# Editing a nanobody against the Glu S.griseus protease inhibitor

Our target is the Glu S.griseus protease inhibitor from flowering plants (Mesangiospermae): MTDVCSDTGKSSWPELVGISGEVAVQIIVRENPKVRSTIVKEGMMVTMDFRCDRVRVWVDKYGIVKDIPQIG

Our starting binder is this nanobody: QVQLQESGGGLVQAGGSLRLSCAASGSITGVLARTWYRQAPGKQREWVATMFDDGDLLYASSVEGRFTLSRDNAKNTVYLQMNSLKPEDTAVYYCNLLTRKGPYWGQGTQVTVSS

Modelled complex:
Amino acid sequence: MTDVCSDTGKSSWPELVGISGEVAVQIIVRENPKVRSTIVKEGMMVTMDFRCDRVRVWVDKYGIVKDIPQIG
Amino acid sequence: QVQLQESGGGLVQAGGSLRLSCAASGSITGVLARTWYRQAPGKQREWVATMFDDGDLLYASSVEGRFTLSRDNAKNTVYLQMNSLKPEDTAVYYCNLLTRKGPYWGQGTQVTVSS
């Protein structure tokens, strides 16, 4: 079972890699109002849980999106 | 295909003003945001300001109060009014158009602020 989040709408934003995390979080919540999105700077510790209402935007030290943002 | 053309860069003394333009041409659909970035010599590209498709504006703290975004939809053009310029604002300024198909970038325009 690889999809535990039914009916969440858009779940992945590969097009946001390489843009500002500040812009990315705003795009994510506009496109899927069911999620919260936050910037996570590389090297920060985060919880290991899974959530269907969260999109972490991993950024480099310059605030640029380094990984594909997705629900989790 | 989308093409972006920046213009309006140049040399200006500290405290001065410049207005940058970014004209978009080609098949422009699915626009999500229009953004200015800048890159100073030896540094990584830095986010400056964004206009979202709904008209909301967001500015980097280093430029808020000094820089203003506006647009002319008839010309598919976004403007960045830069006031109270500082030597730290010296950079190549890049226009970015974010669409549902991904980002498009201009070639950049040089802004040089002398002290």
């Amino acid at each position: 079972m690889t999809d535990v989040c039914s009916d969440t709408g858009k779940s992945s934003w590969p097009e946001l890699v390489g843009i500002s995390g500040e812009v990315a979080v705003q795009i994510i919540v506009r496109e899927n109002p069911k999620v919260r999105s936050t910037i996570v700077k590389e090297g920060m510790m985060v919880t290991m849980d899974f959530r269907c209402d969260r999109v972490r935007v991993w950024v480099d030290k310059y605030g640029i999106v380094k990984d594909i943002p997705q629900i989790g | 295909q989308v093409q972006l053309q920046e213009s309006g860069g140049g040399l200006v003394q500290a405290g001065g003003s410049l207005r940058l333009s970014c004209a978009a041409s080609g098949s422009i659909t699915g626009v999500l945001a229009r953004t200015w970035y800048r890159q100073a010599p030896g540094k990584q590209r830095e986010w400056v300001a964004t206009m979202f498709d709904d008209g909301d504006l967001l500015y980097a703290s280093s430029v808020e109060g000094r820089f203003t975004l506006s647009r002319d939809n008839a010309k598919n053009t976004v403007y960045l009014q830069m006031n109270s310029l500082k030597p730290e604002d010296t950079a190549v300024y890049y226009c970015n158009l974010l669409t549902r198909k991904g980002p498009y970038w201009g070639q950049g325009t040089q802004v040089t602020v002398s002290s």

Let's begin with the site, numbering residues sequentially along each chain rather than by an antibody scheme. The nanobody sits against a target helix that presents hydrophobic V23 and I27 among polar E22, Q26, R30 and E31. Nearby on the target are E15, L16 and a loop running from V17 to S20.

From the binder's CDR2, T50 rests on V23, F52 lies along the helix, and D54 and D56 form salt bridges with R30. L32 in CDR1 touches I27. In CDR3, L98 meets L16 and I27, while R100 pairs with E31. The framework joins in too: Y37 hydrogen-bonds to the backbone of S20, W47 covers S20, E22 and V23, and Q44 leans on the target's Y62.

Every structure and outcome we discuss is computed, and none comes from a measurement. We compare each mutant with the baseline, meaning the best design so far, and all edits are in the binder.

1. The L98Y mutant is predicted to bind far less strongly than the starting design. Tyrosine keeps the leucine's contacts with the target's L16 and I27 and adds hydrogen bonds to E15 and E31. But look at the rest of the binder: L32 and F52 both come away from I27, and R100 loses its salt bridge to E31. The large ring seems to make its own bonds at the expense of the surrounding fit. We keep leucine.

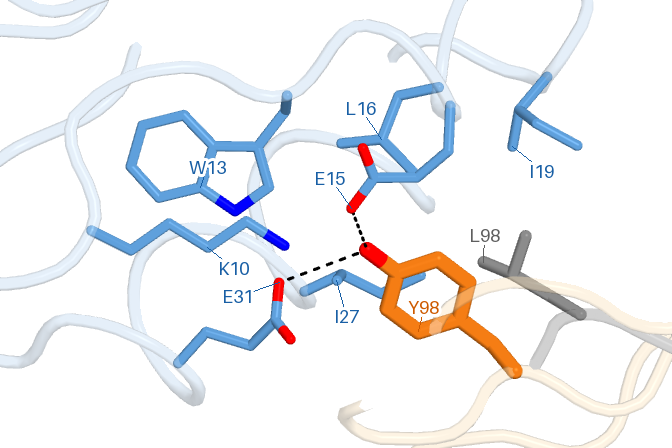
L98Y among target residues including E15, L16, I27 and E31, with the old side chain in gray, the new one in orange and the target's residues in blue. Only one of the repeated predictions is pictured each time, with dashes for its possible hydrogen bonds; the text counts only contacts that most of the models share.

2. Swapped into the baseline, A33V/F52Y severely impairs predicted binding. In the baseline, A33 in CDR1 just grazes the target's V23 and I27, while F52 spreads over V23, Q26, I27 and R30. The mutant cannot be placed reliably on the target, so we have no new contacts to read. Valine's extra bulk or tyrosine's hydroxyl may be hard to accommodate against the helix, but we cannot tell which matters. Neither edit is kept.

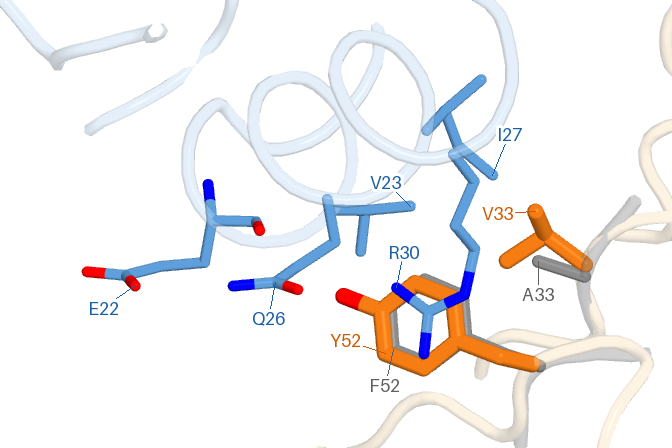
A33V/F52Y laid onto the earlier design's pose, beside target residues E22, V23, Q26, I27 and R30.

3. For T35F, the computed outcome against the baseline is strongly negative. T35, in CDR1, makes only glancing contact with the target's V23, and with phenylalanine there, no trustworthy binding arrangement emerges. A light contact need not mean spare room, and a plausible reading is that the ring is too large for this space. Threonine stays.

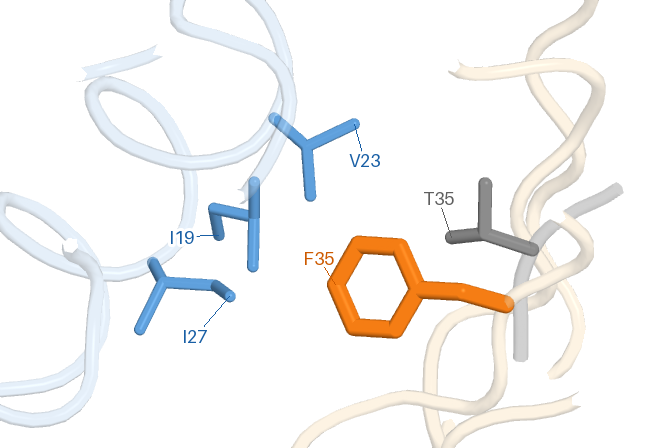
T35F with target residues I19, V23 and I27.

4. Following L98W, predicted affinity falls far below the baseline's. Leucine fits against the target's L16 and I27, whereas the tryptophan mutant has no dependable position on the target. Together with the tyrosine result, this suggests that position 98 has little room for a large, rigid ring, even beside hydrophobic partners. We drop the edit.

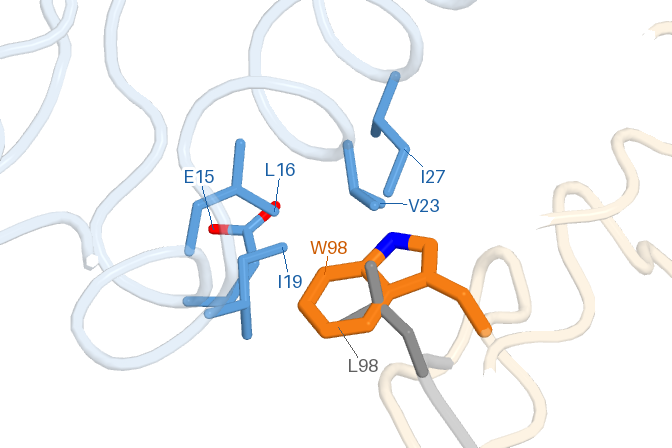
L98W with target residues E15, L16, I19, V23 and I27.

5. From what the model says, L58N likely diminishes binding. L58, in CDR2, brushes the target's E22 and Q26. Asparagine brushes only Q26, and the binder's W47 loses its packing against E22. The leucine may help support this edge of the interface in a way that a polar amide cannot, although such faint contacts explain little. We keep L58.

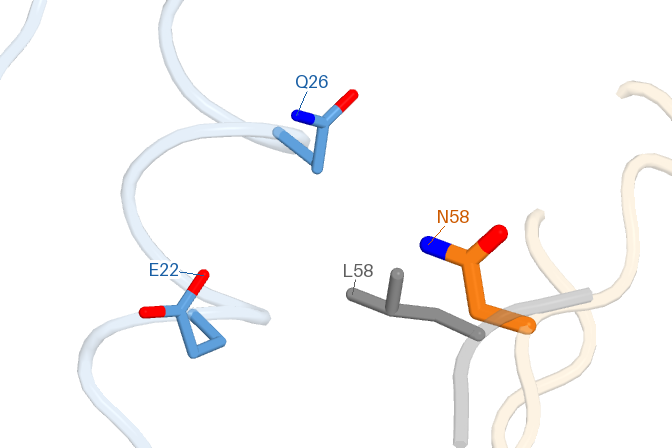
L58N beside target residues E22 and Q26.

6. When D54Y is introduced, the modelled complex is weaker. Aspartate offers a negative charge to the target's R30, while tyrosine simply lies against it. The binder's neighbouring residues are affected as well: D56 loses its own salt bridge to R30, and F52 no longer touches that arginine. The ring apparently gives back too little to cover those losses, so the baseline stands.

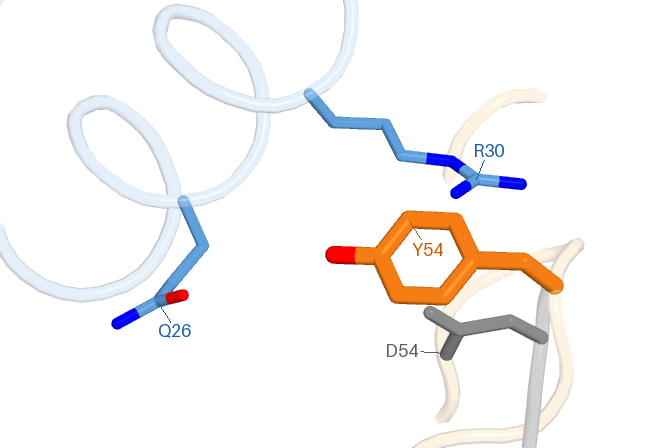
D54Y beside target residues Q26 and R30.

7. The L98M mutant is expected to bind about as strongly as the baseline. Methionine preserves the contacts with the target's L16 and I27 and also reaches I19, while the binder's L32 slips off I27. A slim, flexible hydrophobic chain seems to fit where the aromatic rings do not. With no net gain, we stay with leucine.

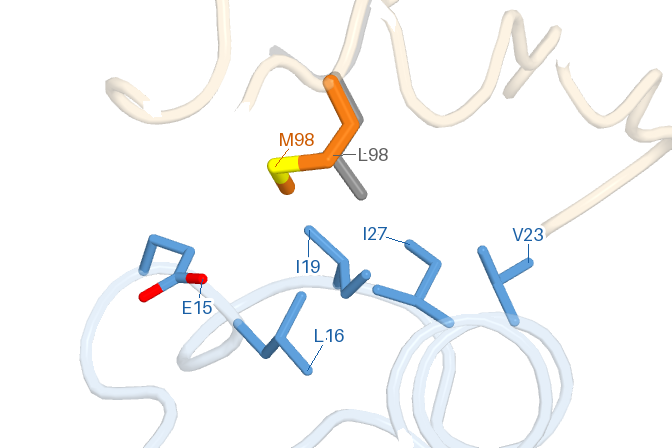
L98M with target residues E15, L16, I19, V23 and I27.

8. Swapped into the baseline, D54W leaves predicted binding essentially unaltered. The losses match those with tyrosine: the target's R30 gives up its salt bridges to binder positions 54 and 56 and its contact with F52. Tryptophan, however, stretches across Q26 and I27 as well as R30. That broader packing may repay the lost charge pairing, but it only breaks even, and we keep D54.

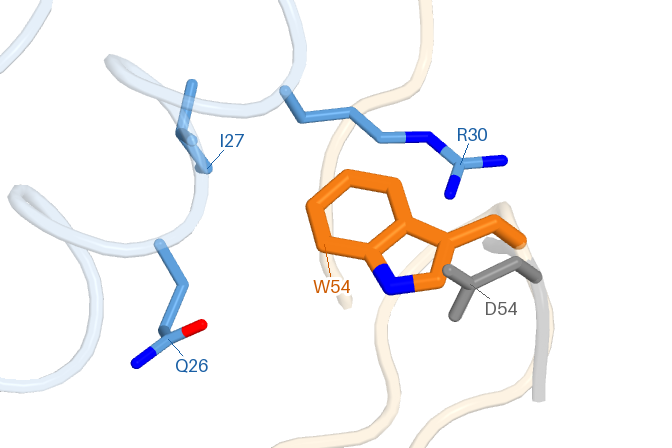
D54W with target residues Q26, I27 and R30.

9. For L32K, the computed outcome is positive for binding. Leucine touches only the target's I27. Lysine keeps that contact, lies along E15 and E31, and forms salt bridges with both glutamates. There are apparent costs, since it approaches the target's positively charged K10, and the binder's R100 loses its bridge to E31. Lysine probably suits this spot because it combines a hydrocarbon stem for I27 with a positive tip for the acids. L32K becomes our baseline.

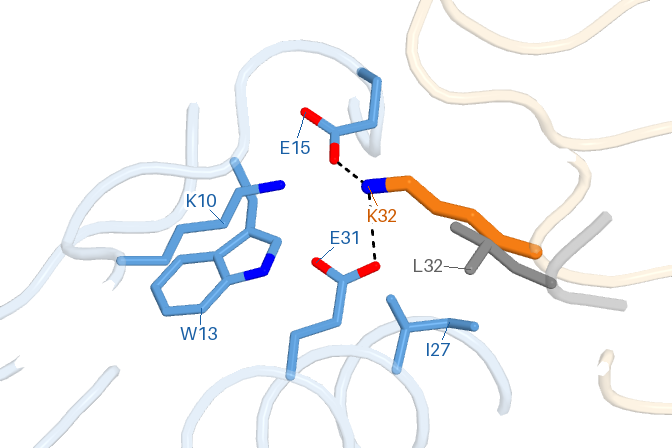
L32K with target residues K10, W13, E15, I27 and E31.

10. Following T50E/P103F, predicted affinity drops steeply from this new baseline. Before the edits, T50 sits on the target's V23, and P103 in CDR3 sits on I19. Afterwards, the complex is too uncertain for us to assign contacts. A charge against hydrophobic V23 could be costly, and so could a bulky ring beside the target's loop, but the pair does not separate these explanations. We discard both edits.

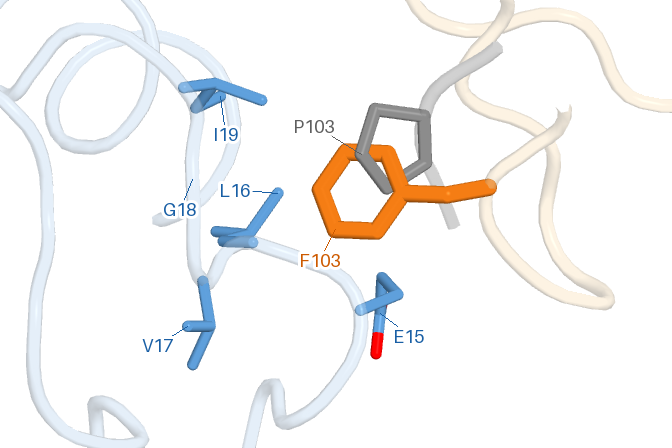
P103F beside the target stretch from E15 to I19.

11. From what the model says, P103N likely enhances binding. Asparagine retains the proline's contact with the target's I19 and adds hydrogen bonds to the backbone of E15 and V17. Meanwhile, packing against E15 passes from the binder's K32 to L98. Proline has no hydrogen to donate to such bonds, so the gain plausibly comes from giving exposed target backbone a polar partner. We carry P103N forward alongside L32K.

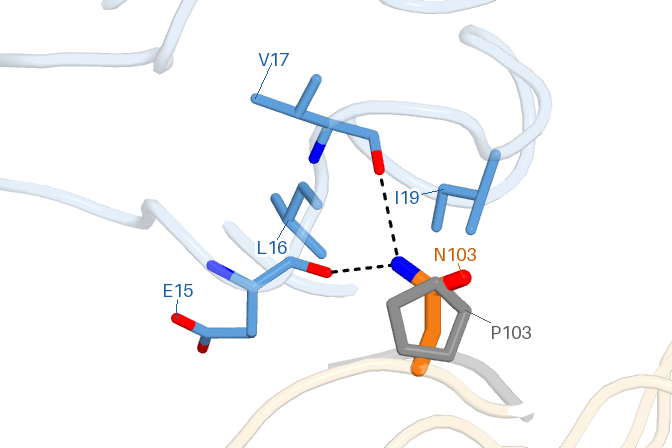
P103N with target residues E15, L16, V17 and I19.

12. When F52L is introduced, the predicted complex is weaker. Phenylalanine spans the target's V23, Q26, I27 and R30, whereas leucine reaches only R30. Elsewhere in the binder, K32 gains contact with E15 and L58 with Q26, but L98 leaves I27, and N103 loses its hydrogen bonds to the target backbone. We can infer that the ring both covers the helix and helps seat the nanobody so that CDR3 can engage. F52 stays.

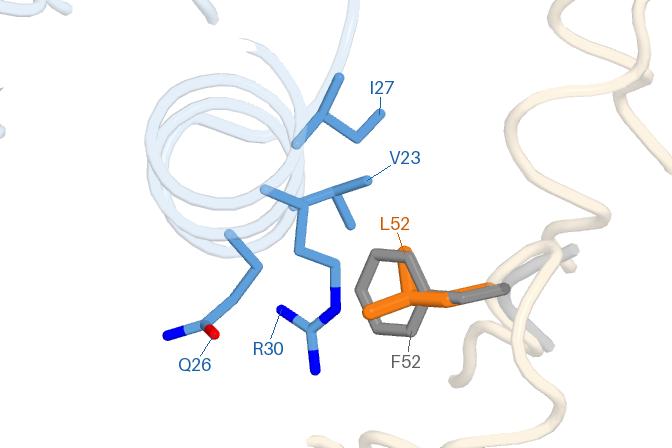
F52L with target residues V23, Q26, I27 and R30.

13. The T50V/L98V mutant is predicted to bind more strongly. V50 touches the target's V23 more lightly than threonine does. V98 keeps I27 but trades E15 and L16 for I19. Around them, the binder's K32 regains packing against E15, A33 settles onto I27, and W47 gains a hydrogen bond to E22 while losing contact with S20. A smaller side chain at 98 might let the surfaces settle together, and removing the hydroxyl at 50 might suit V23, but neither edit is tested alone. Both enter the baseline.

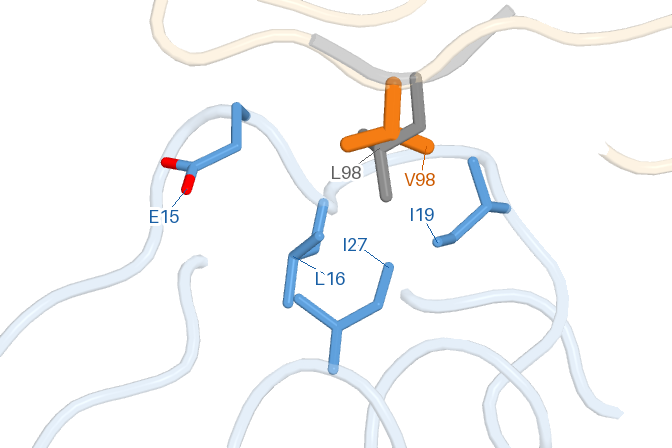
L98V with target residues E15, L16, I19 and I27.

14. Swapped into the baseline, G102S makes no clear difference to predicted binding. Glycine at this CDR3 position only skims the target's E15, and serine does the same. The added hydroxyl appears to find no partner on the target and to obstruct nothing. We keep glycine.

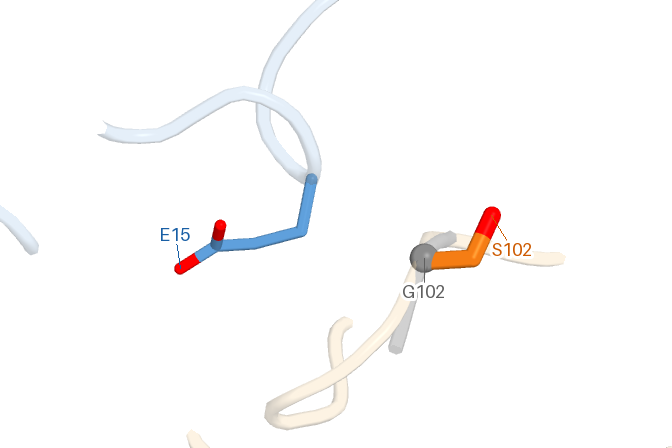
G102S beside target residue E15.

15. For D56S/T99L, the computed outcome is roughly flat. At position 56, a hydrogen bond replaces the salt bridge to the target's R30. At position 99 in CDR3, leucine remains at the fringe of the target's E15, as threonine does. A neutral polar contact with R30 may be enough while the binder's D54 still supplies a charge, though the two edits could also offset each other. Neither is carried forward.

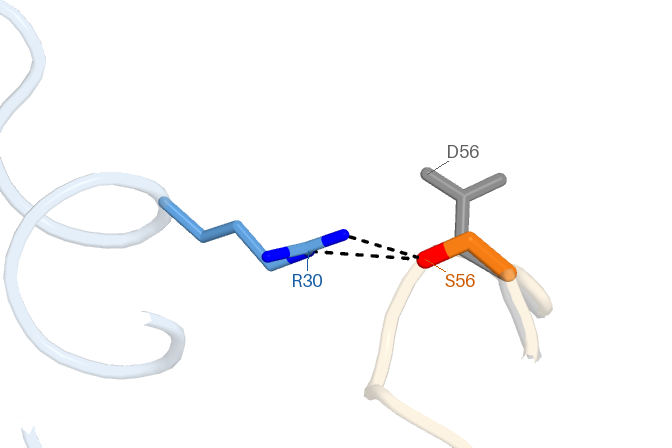
D56S beside target residue R30.

16. Following D56N/N103P, predicted affinity decreases relative to the baseline. N56 makes only faint contact with the target's R30 in place of a salt bridge. Restoring proline at 103 preserves contact with I19 but removes the hydrogen bonds to the backbone of E15 and V17. That agrees with what we see for P103N alone, although the loss at R30 may contribute too. We keep D56 and N103.

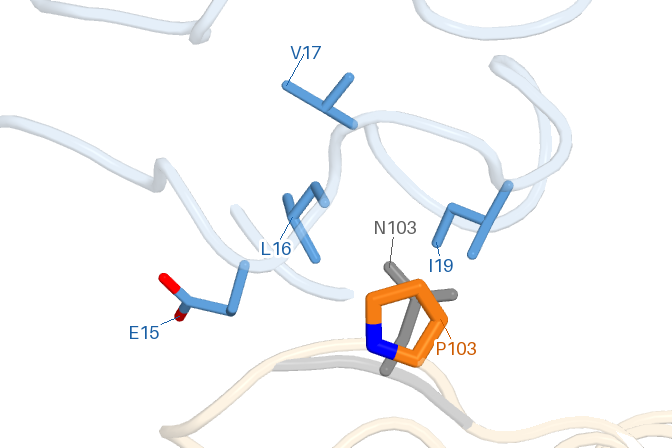
N103P with target residues E15, L16, V17 and I19.

Our best design is therefore mutant 13, which carries L32K/T50V/L98V/P103N. It is predicted to bind far better than the starting nanobody, and its interface is modelled with confidence.

Here is its sequence: QVQLQESGGGLVQAGGSLRLSCAASGSITGVKARTWYRQAPGKQREWVAVMFDDGDLLYASSVEGRFTLSRDNAKNTVYLQMNSLKPEDTAVYYCNLVTRKGNYWGQGTQVTVSS

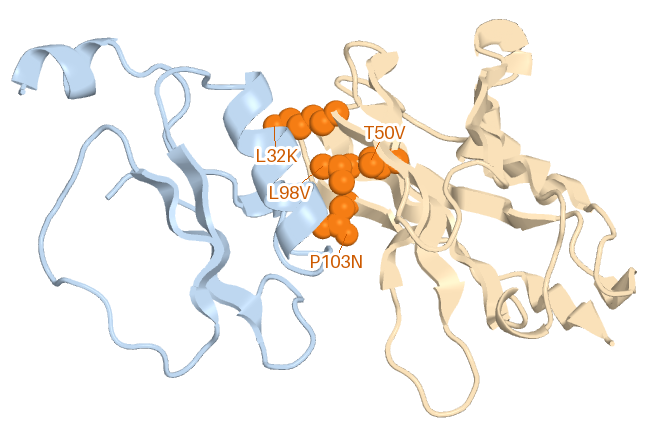
The whole final complex, with the target in pale blue, the binder in pale orange and the side chains changed by L32K/T50V/L98V/P103N as orange spheres.

So what does this target want from a binder? Over its hydrophobic I19, V23 and I27, the predictions favor a close fit without added bulk. That means phenylalanine at binder position 52, small residues at 33 and 35, and a nonaromatic hydrophobic side chain at 98, with valines at 50 and 98 the best combination tried. The framework's Y37, Q44 and W47 also carry the interface, though no mutant tests them.

Around that patch, the predictions favor matched polar groups: lysine at 32 for the target's E15 and E31, asparagine at 103 for the backbone of E15 and V17, and aspartates at 54 and 56 for R30. Tryptophan at 54 is tolerated, as is serine at 56 when paired with T99L.

The predictions argue most strongly against aromatic rings at 35 or 98 and against the pairs A33V/F52Y and T50E/P103F. They also disfavor leucine at 52, tyrosine at 54, asparagine at 58 and the pair D56N/N103P. As L98Y suggests, avoid gaining contacts at one position at the cost of the packing along the target's helix.